User: An aspartate beside exposed backbone carbonyls marks this site on a bacterial dinitrogenase iron-molybdenum cofactor biosynthesis domain-containing protein.

The target is: MNKTTIAIPAATTEGLAGPRSDHFGHCPAFVLVEVENKAVTRVTSVVNVAHEAGGCMKPVGILADHKVDVLVVAGIGRGPFQRLMEHGIAVYYADSGQFPDIRSAVEGFIADRLPMFSTGQLCTTGGGACHH

The starting minibinder is: MGRNFSDEDLDIALQQALALFRKYLPDRGRERRELERLARRARRRHTAERFERVYRALRRIFSRDNIVPARFLSYFRELIEFLRRRERRQ

The predicted pose of the binder on its target:
Amino acid sequence: MNKTTIAIPAATTEGLAGPRSDHFGHCPAFVLVEVENKAVTRVTSVVNVAHEAGGCMKPVGILADHKVDVLVVAGIGRGPFQRLMEHGIAVYYADSGQFPDIRSAVEGFIADRLPMFSTGQLCTTGGGACHH
Amino acid sequence: MGRNFSDEDLDIALQQALALFRKYLPDRGRERRELERLARRARRRHTAERFERVYRALRRIFSRDNIVPARFLSYFRELIEFLRRRERRQ
């Protein structure tokens, strides 16, 4: 019984049909998608509370507390990326143009079309812009 | 046609291997210590041979039934392929 819980930064709490957010730490919400046998079995949303001291570290705790296995993002800073890795949360890259909504990103992950995140994809400016 | 990776990517992947091992295989202390030893050697010098030894240890233990460990094994093979390409150019 192998359930995988996927978190995706979301602009709304609409679930699968909703748009993604490009910002891991500043997104309004996370959509959590449970997948078993390559099929979606549950969709929930968690509101992302405001940042506190330490920048984008609060969302890492939220995902760990919800037993997230996978994070799918268009961009993430180096600090949060390191913390997620320490919690055993695997980070995957999904381009916002190719995968504009939660459903398309989830389908991309299930189909093994998303690469694991590498340092060439880390955002180095403004919490969102990448120069690599 | 493979991806290129930085030395930082290679170090991160070694750390990630250990974190995933602890998360999905918490009761395998002996195997974890062996993996830690192999990862330390690979960290000191990024070679295809040292990464291959880490990969073999992971492959022996990671279940193909869990998506995350299984896909991490495939990712690790990409790293090894990159290292082999880099070494051929030297």

How should I read the edits?

Advisor: All structures and binding effects here are computed, not measured. Edited residues belong to the binder, and the residues they touch to the target. Each round modifies the incumbent, the best design so far, and only improvements carry forward.

User: In helix 4, Arg71 salt-bridges Asp112, lies against Phe109 and hydrogen-bonds the Phe109 and Ile110 backbone. How does Arg71Thr affect binding?

Advisor: Predicted binding suffers. Threonine touches and hydrogen-bonds Tyr92 instead, probably being too short to reach arginine's partners.

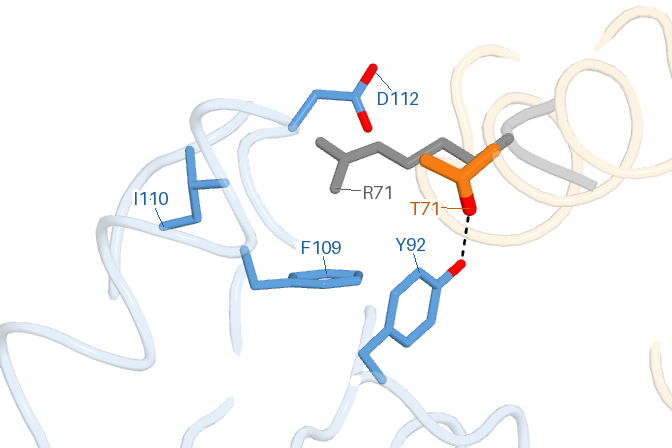
Arg71Thr near target Tyr92, Phe109 and Asp112, with the old side chain gray, the new orange and the target blue. In every panel, a dashed line is a polar contact in that particular model; the text counts only contacts that most of the models share.

User: Ser6 and Asp9 hydrogen-bond Thr119, and Tyr24 hydrogen-bonds Asp69. Are Ser6Gly, Asp9Glu, Tyr24Leu and Arg71Ile together harmful or helpful?

Advisor: Very harmful in the prediction, which finds no reliable placement. Glycine, leucine and isoleucine all lack hydrogen-bonding side chains, a possible cause.

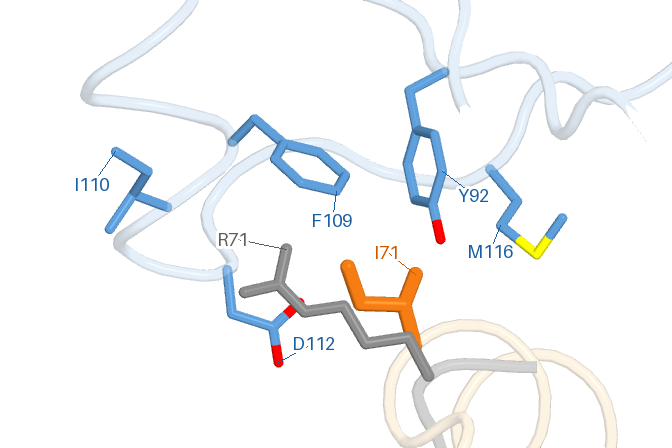
Arg71Ile overlaid on the incumbent's pose, near target Phe109 and Asp112.

User: Lys23 in helix 1 salt-bridges Asp69 and hydrogen-bonds the backbone of target Val68 and Gly88; Ile67 touches Phe109. Could Asp9His, Lys23Ser, Ile67Thr and Arg71Lys tighten the hold?

Advisor: No, a far looser hold is predicted, with uncertain docking. Serine probably cannot reach Asp69, though no edit is isolated.

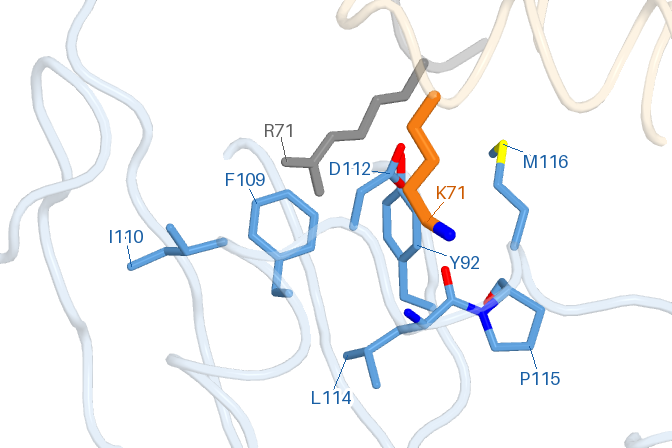
Arg71Lys overlaid on the incumbent's pose, near target Phe109 and Asp112.

User: Ile12 in helix 1 rests on Phe81 and Met85. Characterise Ile12Asn.

Advisor: Predicted binding improves, making this the incumbent. Asparagine keeps Met85 and loses Phe81, which does not explain the gain.

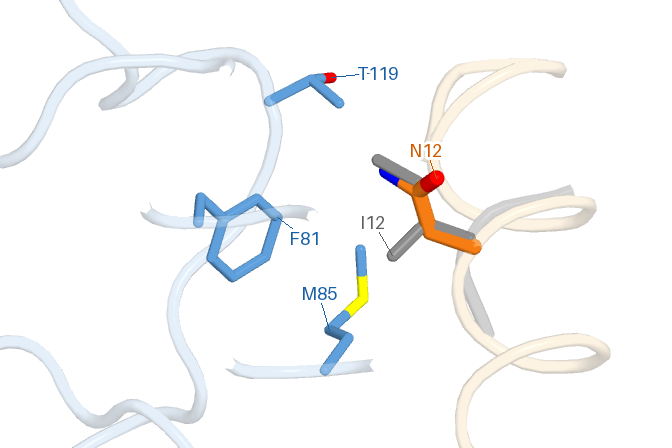
Ile12Asn near target Phe81 and Met85.

User: Binder Arg88 in helix 4 has no lasting target contact. Does Arg88Ala harm or help?

Advisor: Neither; it is computed as roughly neutral and is not kept. Alanine also stays clear of the target.

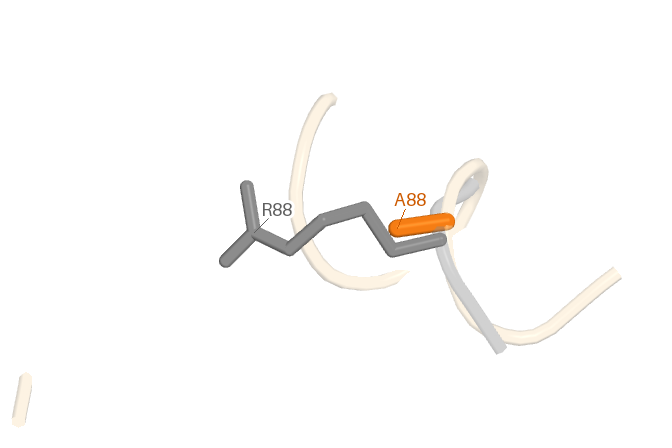
Arg88Ala, with no target residue close enough to draw.

User: Ala19 touches Glu86, loop residue Asp65 grazes Asn2, and Asn66 hydrogen-bonds Asn2. Could Ala19Leu, Lys23Asn, Asp65Leu and Asn66Ser strengthen the grip?

Advisor: No, the modelled grip is far weaker and the placement unresolved. Losing lysine's charge beside Asp69 may contribute.

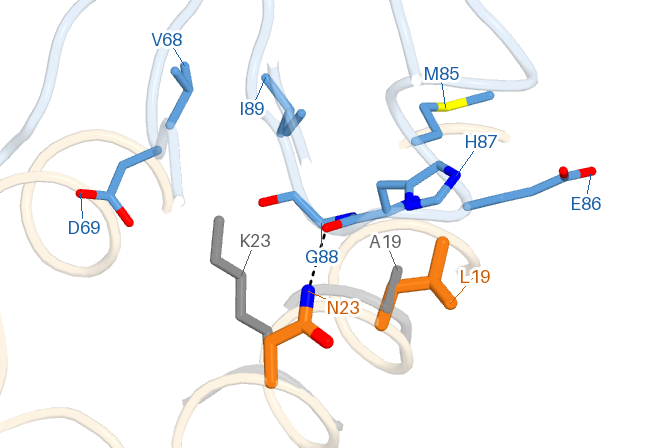
Lys23Asn and Ala19Leu near target Asp69, Glu86 and Gly88.

User: Back at Arg71, against Phe109 and Asp112, what does Arg71Tyr do?

Advisor: Predicted binding is about unaltered, so the incumbent stays. Tyrosine touches Tyr92, Phe109 and Asp112 and retains the backbone hydrogen bonds. These apparently make up for the lost salt bridge.

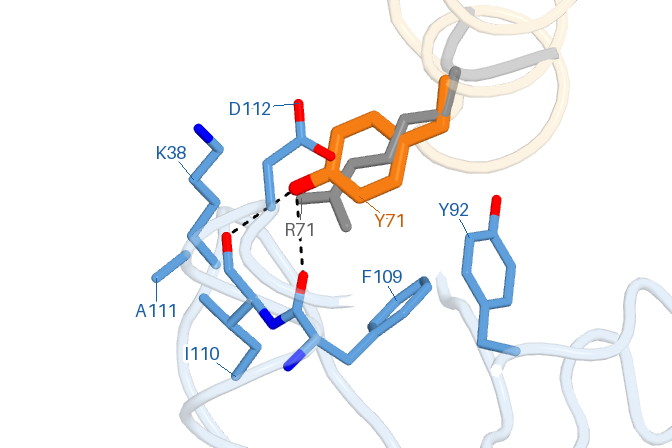
Arg71Tyr near target Tyr92, Phe109, Ile110 and Asp112.

User: Asn12 and Gln16 both touch Met85. Are Asn12Ile, Gln16Asp, Lys23Arg and Asp65Glu harmful or helpful?

Advisor: Strongly harmful, by prediction, with no dependable pose. The set undoes the earlier gain and puts a charge by hydrophobic Met85; either might matter.

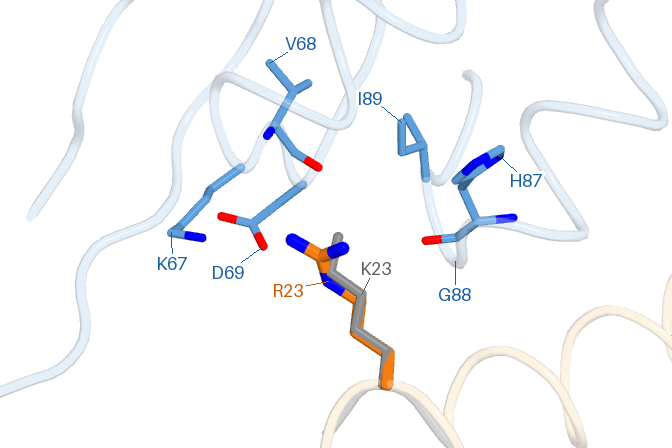
Lys23Arg overlaid on the incumbent's pose, near target Asp69 and Gly88.

User: Binder Val68 brushes Thr4, Asp69, Val70 and Ala90, while Phe72 rests on Met116. Could Asp9Thr, Asp65Tyr, Val68Asn and Phe72Leu hold tighter?

Advisor: No, the computed hold is much looser and the docking unsettled. Disturbing the Thr119 bonds and Met116 packing together could be responsible.

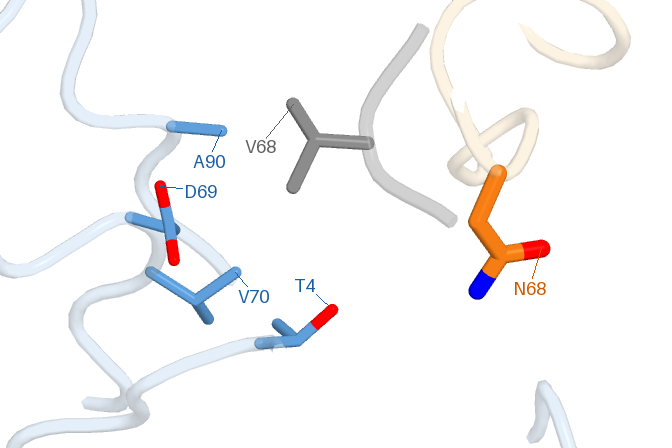
Val68Asn overlaid on the incumbent's pose, near target Thr4, Val70 and Ala90.

User: Lys23 pairs with Asp69 and Tyr75 touches Met116; Ile61 in helix 3, like Arg88, has no regular partner. Characterise Lys23Arg, Ile61Val, Tyr75Phe and Arg88Ala.

Advisor: Predicted binding improves, and all of them enter the incumbent. Arg23 keeps the salt bridge and hydrogen-bonds the backbone of target Lys67, Val68 and His87. Phe75 retains Met116, while Val61 and Ala88 stay out of contact. Arginine's branched tip plausibly suits those carbonyls, but the credit belongs to the set.

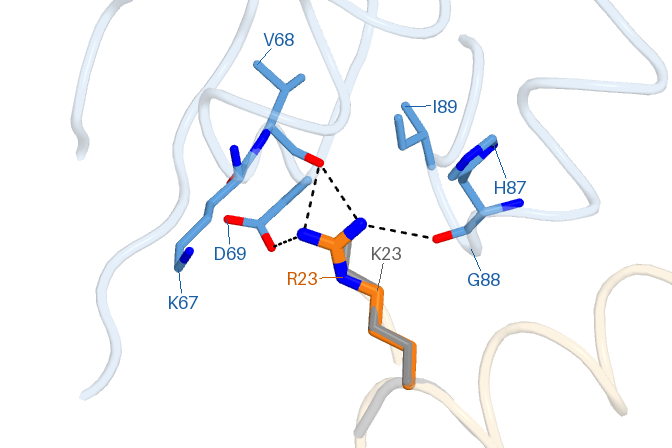
Lys23Arg near target Lys67, Val68, Asp69 and His87.

User: Asp9 bonds to Thr119, Gln15 skims Gln82, Met85 and Glu86, Ala19 meets Glu86, and Leu20 covers Gly88. Do Asp9Pro, Gln15Tyr, Ala19Leu and Leu20Met harm or help?

Advisor: They do major predicted harm. Tyr15 reaches Glu86 and Leu19 reaches Met85, but Met20 leaves Gly88 and Pro9 only grazes Thr119. Binder Ser6 also loses its Thr119 bond, and Arg71 its Phe109 packing. Proline cannot replace aspartate's hydrogen bonds and may distort helix 1.

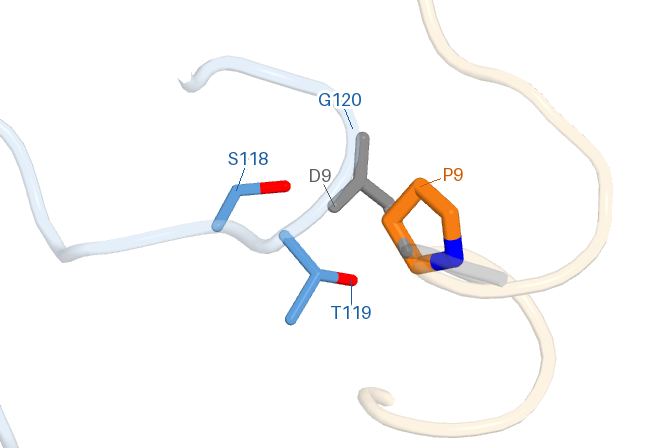
Asp9Pro near target Ser118 and Thr119.

User: Ser6 bonds to Thr119, and Asn12, beside Met85, now bonds to Gln82. Could Ser6Glu, Asn12Asp, Ala19Tyr and Ile67Val tighten the hold?

Advisor: No, the predicted hold stays similar, and none is kept. Asp12 salt-bridges Arg78, Tyr19 spans Met85 and Glu86, and Val67 retains Phe109. Glu6 loses Thr119 and Asp9 loses Ser118, so gains and losses may cancel.

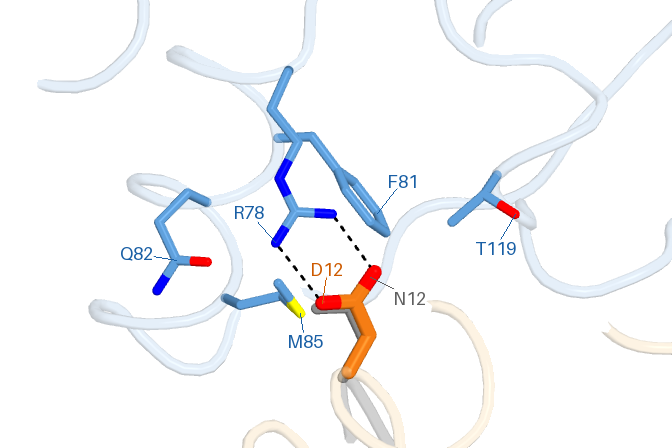
Asn12Asp near target Arg78, Gln82 and Met85.

User: Arg23 engages Asp69 and the nearby backbone. What is the effect of Arg23Phe?

Advisor: Predicted binding suffers badly, leaving no trustworthy pose. This lone edit suggests the site needs the charge or hydrogen-bond donors that phenylalanine lacks.

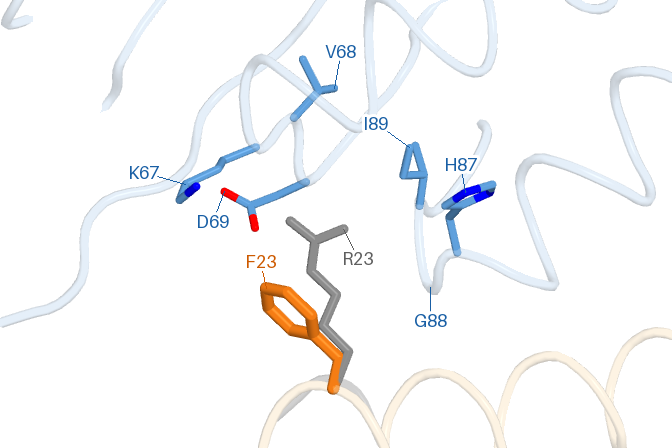
Arg23Phe overlaid on the incumbent's pose, near target Asp69 and His87.

User: Glu8 in helix 1 salt-bridges Arg78. Is Glu8Arg harmful or helpful?

Advisor: Roughly neutral in the model, and not retained. Arg8 lies against Arg78 despite their like charges, so the bridge seems dispensable.

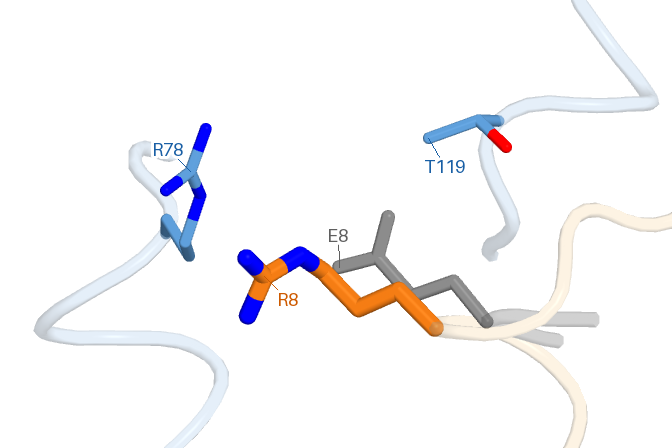
Glu8Arg near target Arg78 and Thr119.

User: Leu20 touches Gly88, and Ile67 touches Phe109. Could Leu20Ile, Arg23Lys, Ile67Pro and Arg71Leu grip better?

Advisor: No, a far looser grip is expected. Ile20 keeps Gly88, and Lys23 bonds to backbone but misses the salt bridge. Pro67 shifts to Thr4, binder Val68 gains Asp69, and Leu71 touches Tyr92 and Phe109 without hydrogen bonding. The extra packing apparently cannot replace the polar contacts.

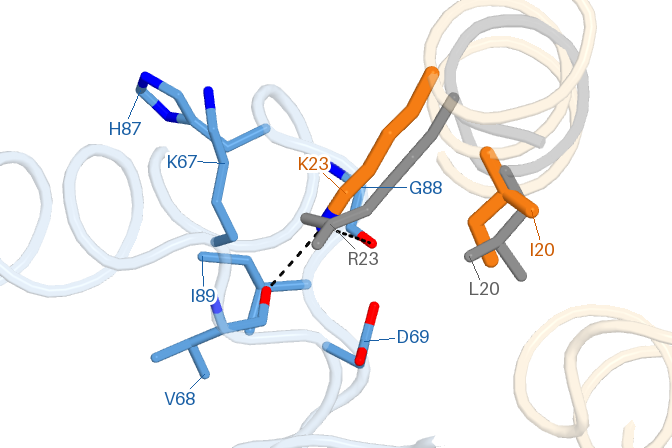
Arg23Lys and Leu20Ile near target Asp69 and Gly88.

User: Asp9 and Tyr24 hydrogen-bond Thr119 and Asp69, respectively. Characterise Asp9Thr, Tyr24Asn, Ile67Asn and Arg71Phe.

Advisor: Modelled binding falls sharply, with no clear placement. Phenylalanine lacks the hydroxyl of the tolerated Tyr71, but the other edits could equally be responsible.

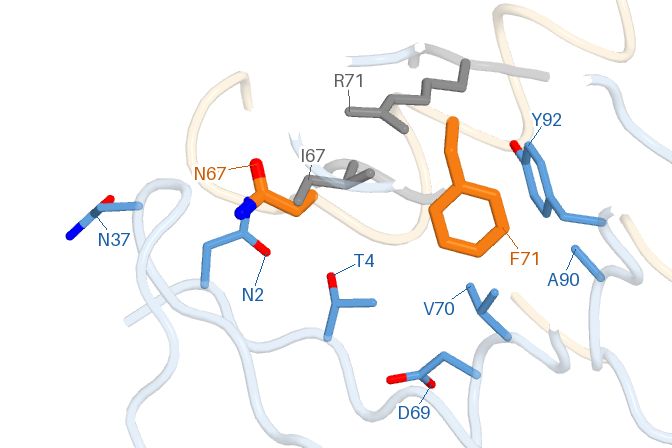
Arg71Phe and Ile67Asn near target Asn2, Thr4 and Tyr92.

User: Asp65's backbone bonds to Asn2, and Phe75 rests on Met116. Do Ala19Val, Asp65Thr, Arg71Tyr and Phe75Tyr harm or help?

Advisor: The predicted harm is large, and the pose indeterminate. Tyrosine was tolerated earlier at both 71 and 75, so suspicion falls on the other edits or the combination.

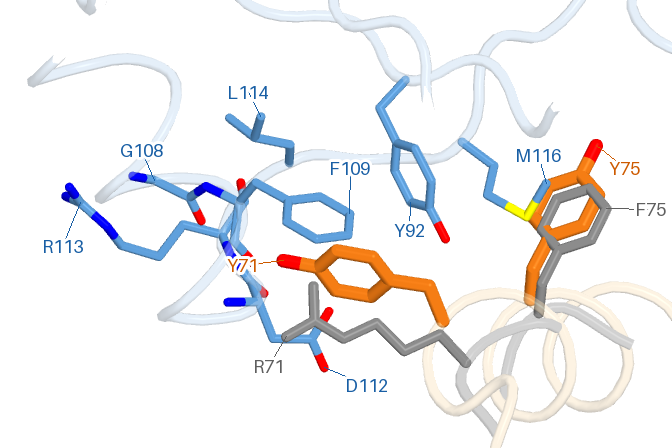
Arg71Tyr and Phe75Tyr overlaid on the incumbent's pose, near target Phe109 and Met116.

User: Gln15 and Arg22 graze Glu86, and Gln16 touches Met85. Could Gln15Leu, Gln16Met, Arg22Phe and Arg23Tyr tighten the hold?

Advisor: No, the computed hold is much looser. Met16 keeps Met85, but Leu15 and Phe22 find no stable partner. Tyr23 hydrogen-bonds Asp69, while Tyr24 loses that bond. A hydroxyl seems a poor substitute for arginine's charge and backbone bonds.

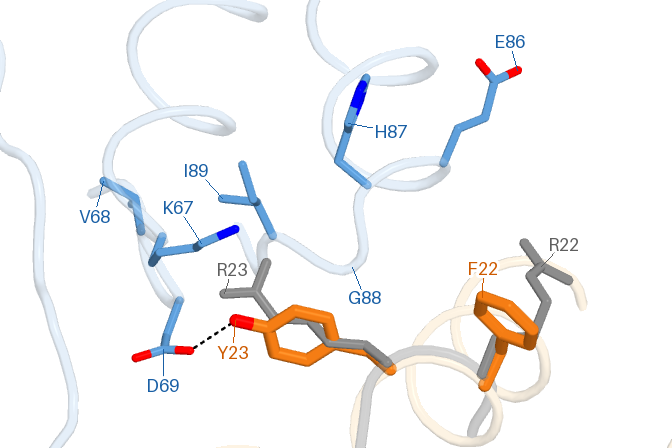
Arg23Tyr and Arg22Phe near target Asp69 and Glu86.

User: Glu8 pairs with Arg78, Asp9 with Thr119, and Arg23 with Asp69. Characterise Glu8Thr, Asp9Glu, Arg22Tyr and Arg23Met.

Advisor: Predicted binding suffers greatly, without a credible docking position. Methionine, like phenylalanine, offers Asp69 no charge, which may account for much of the loss.

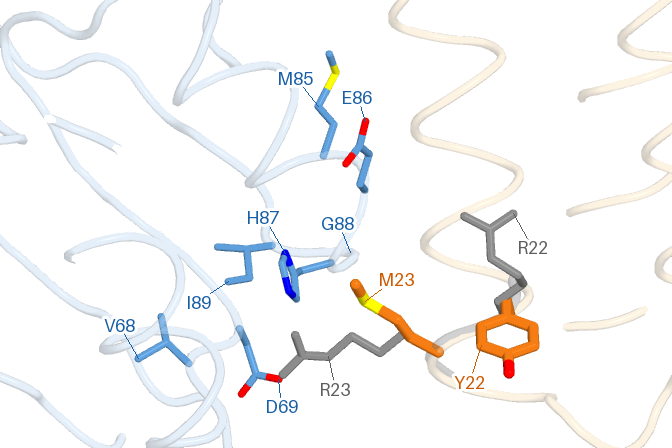
Arg23Met and Arg22Tyr overlaid on the incumbent's pose, near target Asp69 and Glu86.

User: Which design is best overall, and what does this target want?

Advisor: The best carries Ile12Asn, Lys23Arg, Ile61Val, Tyr75Phe and Arg88Ala. It is predicted to bind better than the start, through a confidently modelled interface.

Its sequence is: MGRNFSDEDLDNALQQALALFRRYLPDRGRERRELERLARRARRRHTAERFERVYRALRRVFSRDNIVPARFLSFFRELIEFLRRREARQ

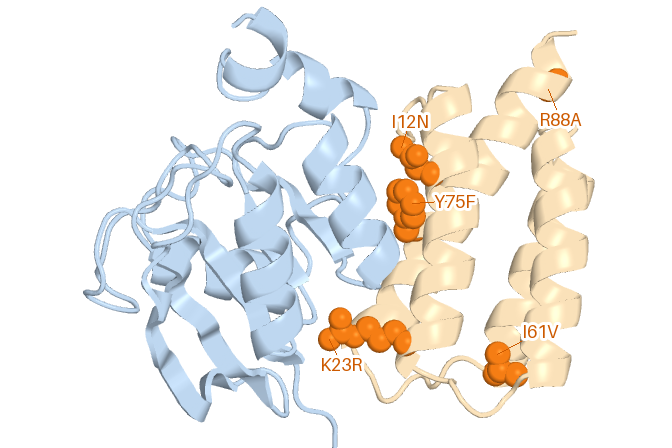
The final complex, target pale blue and binder pale orange, with changed side chains as orange spheres.

The predictions favor a long, positive side chain at binder position 23, arginine in the best design, facing target Asp69 and nearby carbonyls. Position 71 needs reach and a hydrogen-bond donor for the Phe109 and Ile110 backbone, which arginine or tyrosine supplies. At 12, beside Met85, asparagine is preferred to isoleucine.

They also favor keeping Asp9 on Thr119, Tyr24 on Asp69, a hydrophobic residue at 67 on Phe109, and aromatics at 72 and 75 on Met116, although this evidence comes from grouped edits. Binder positions 8 and 88 appear tolerant. Avoid uncharged residues at 23, short or purely hydrophobic ones at 71, and trading the polar anchors for extra packing.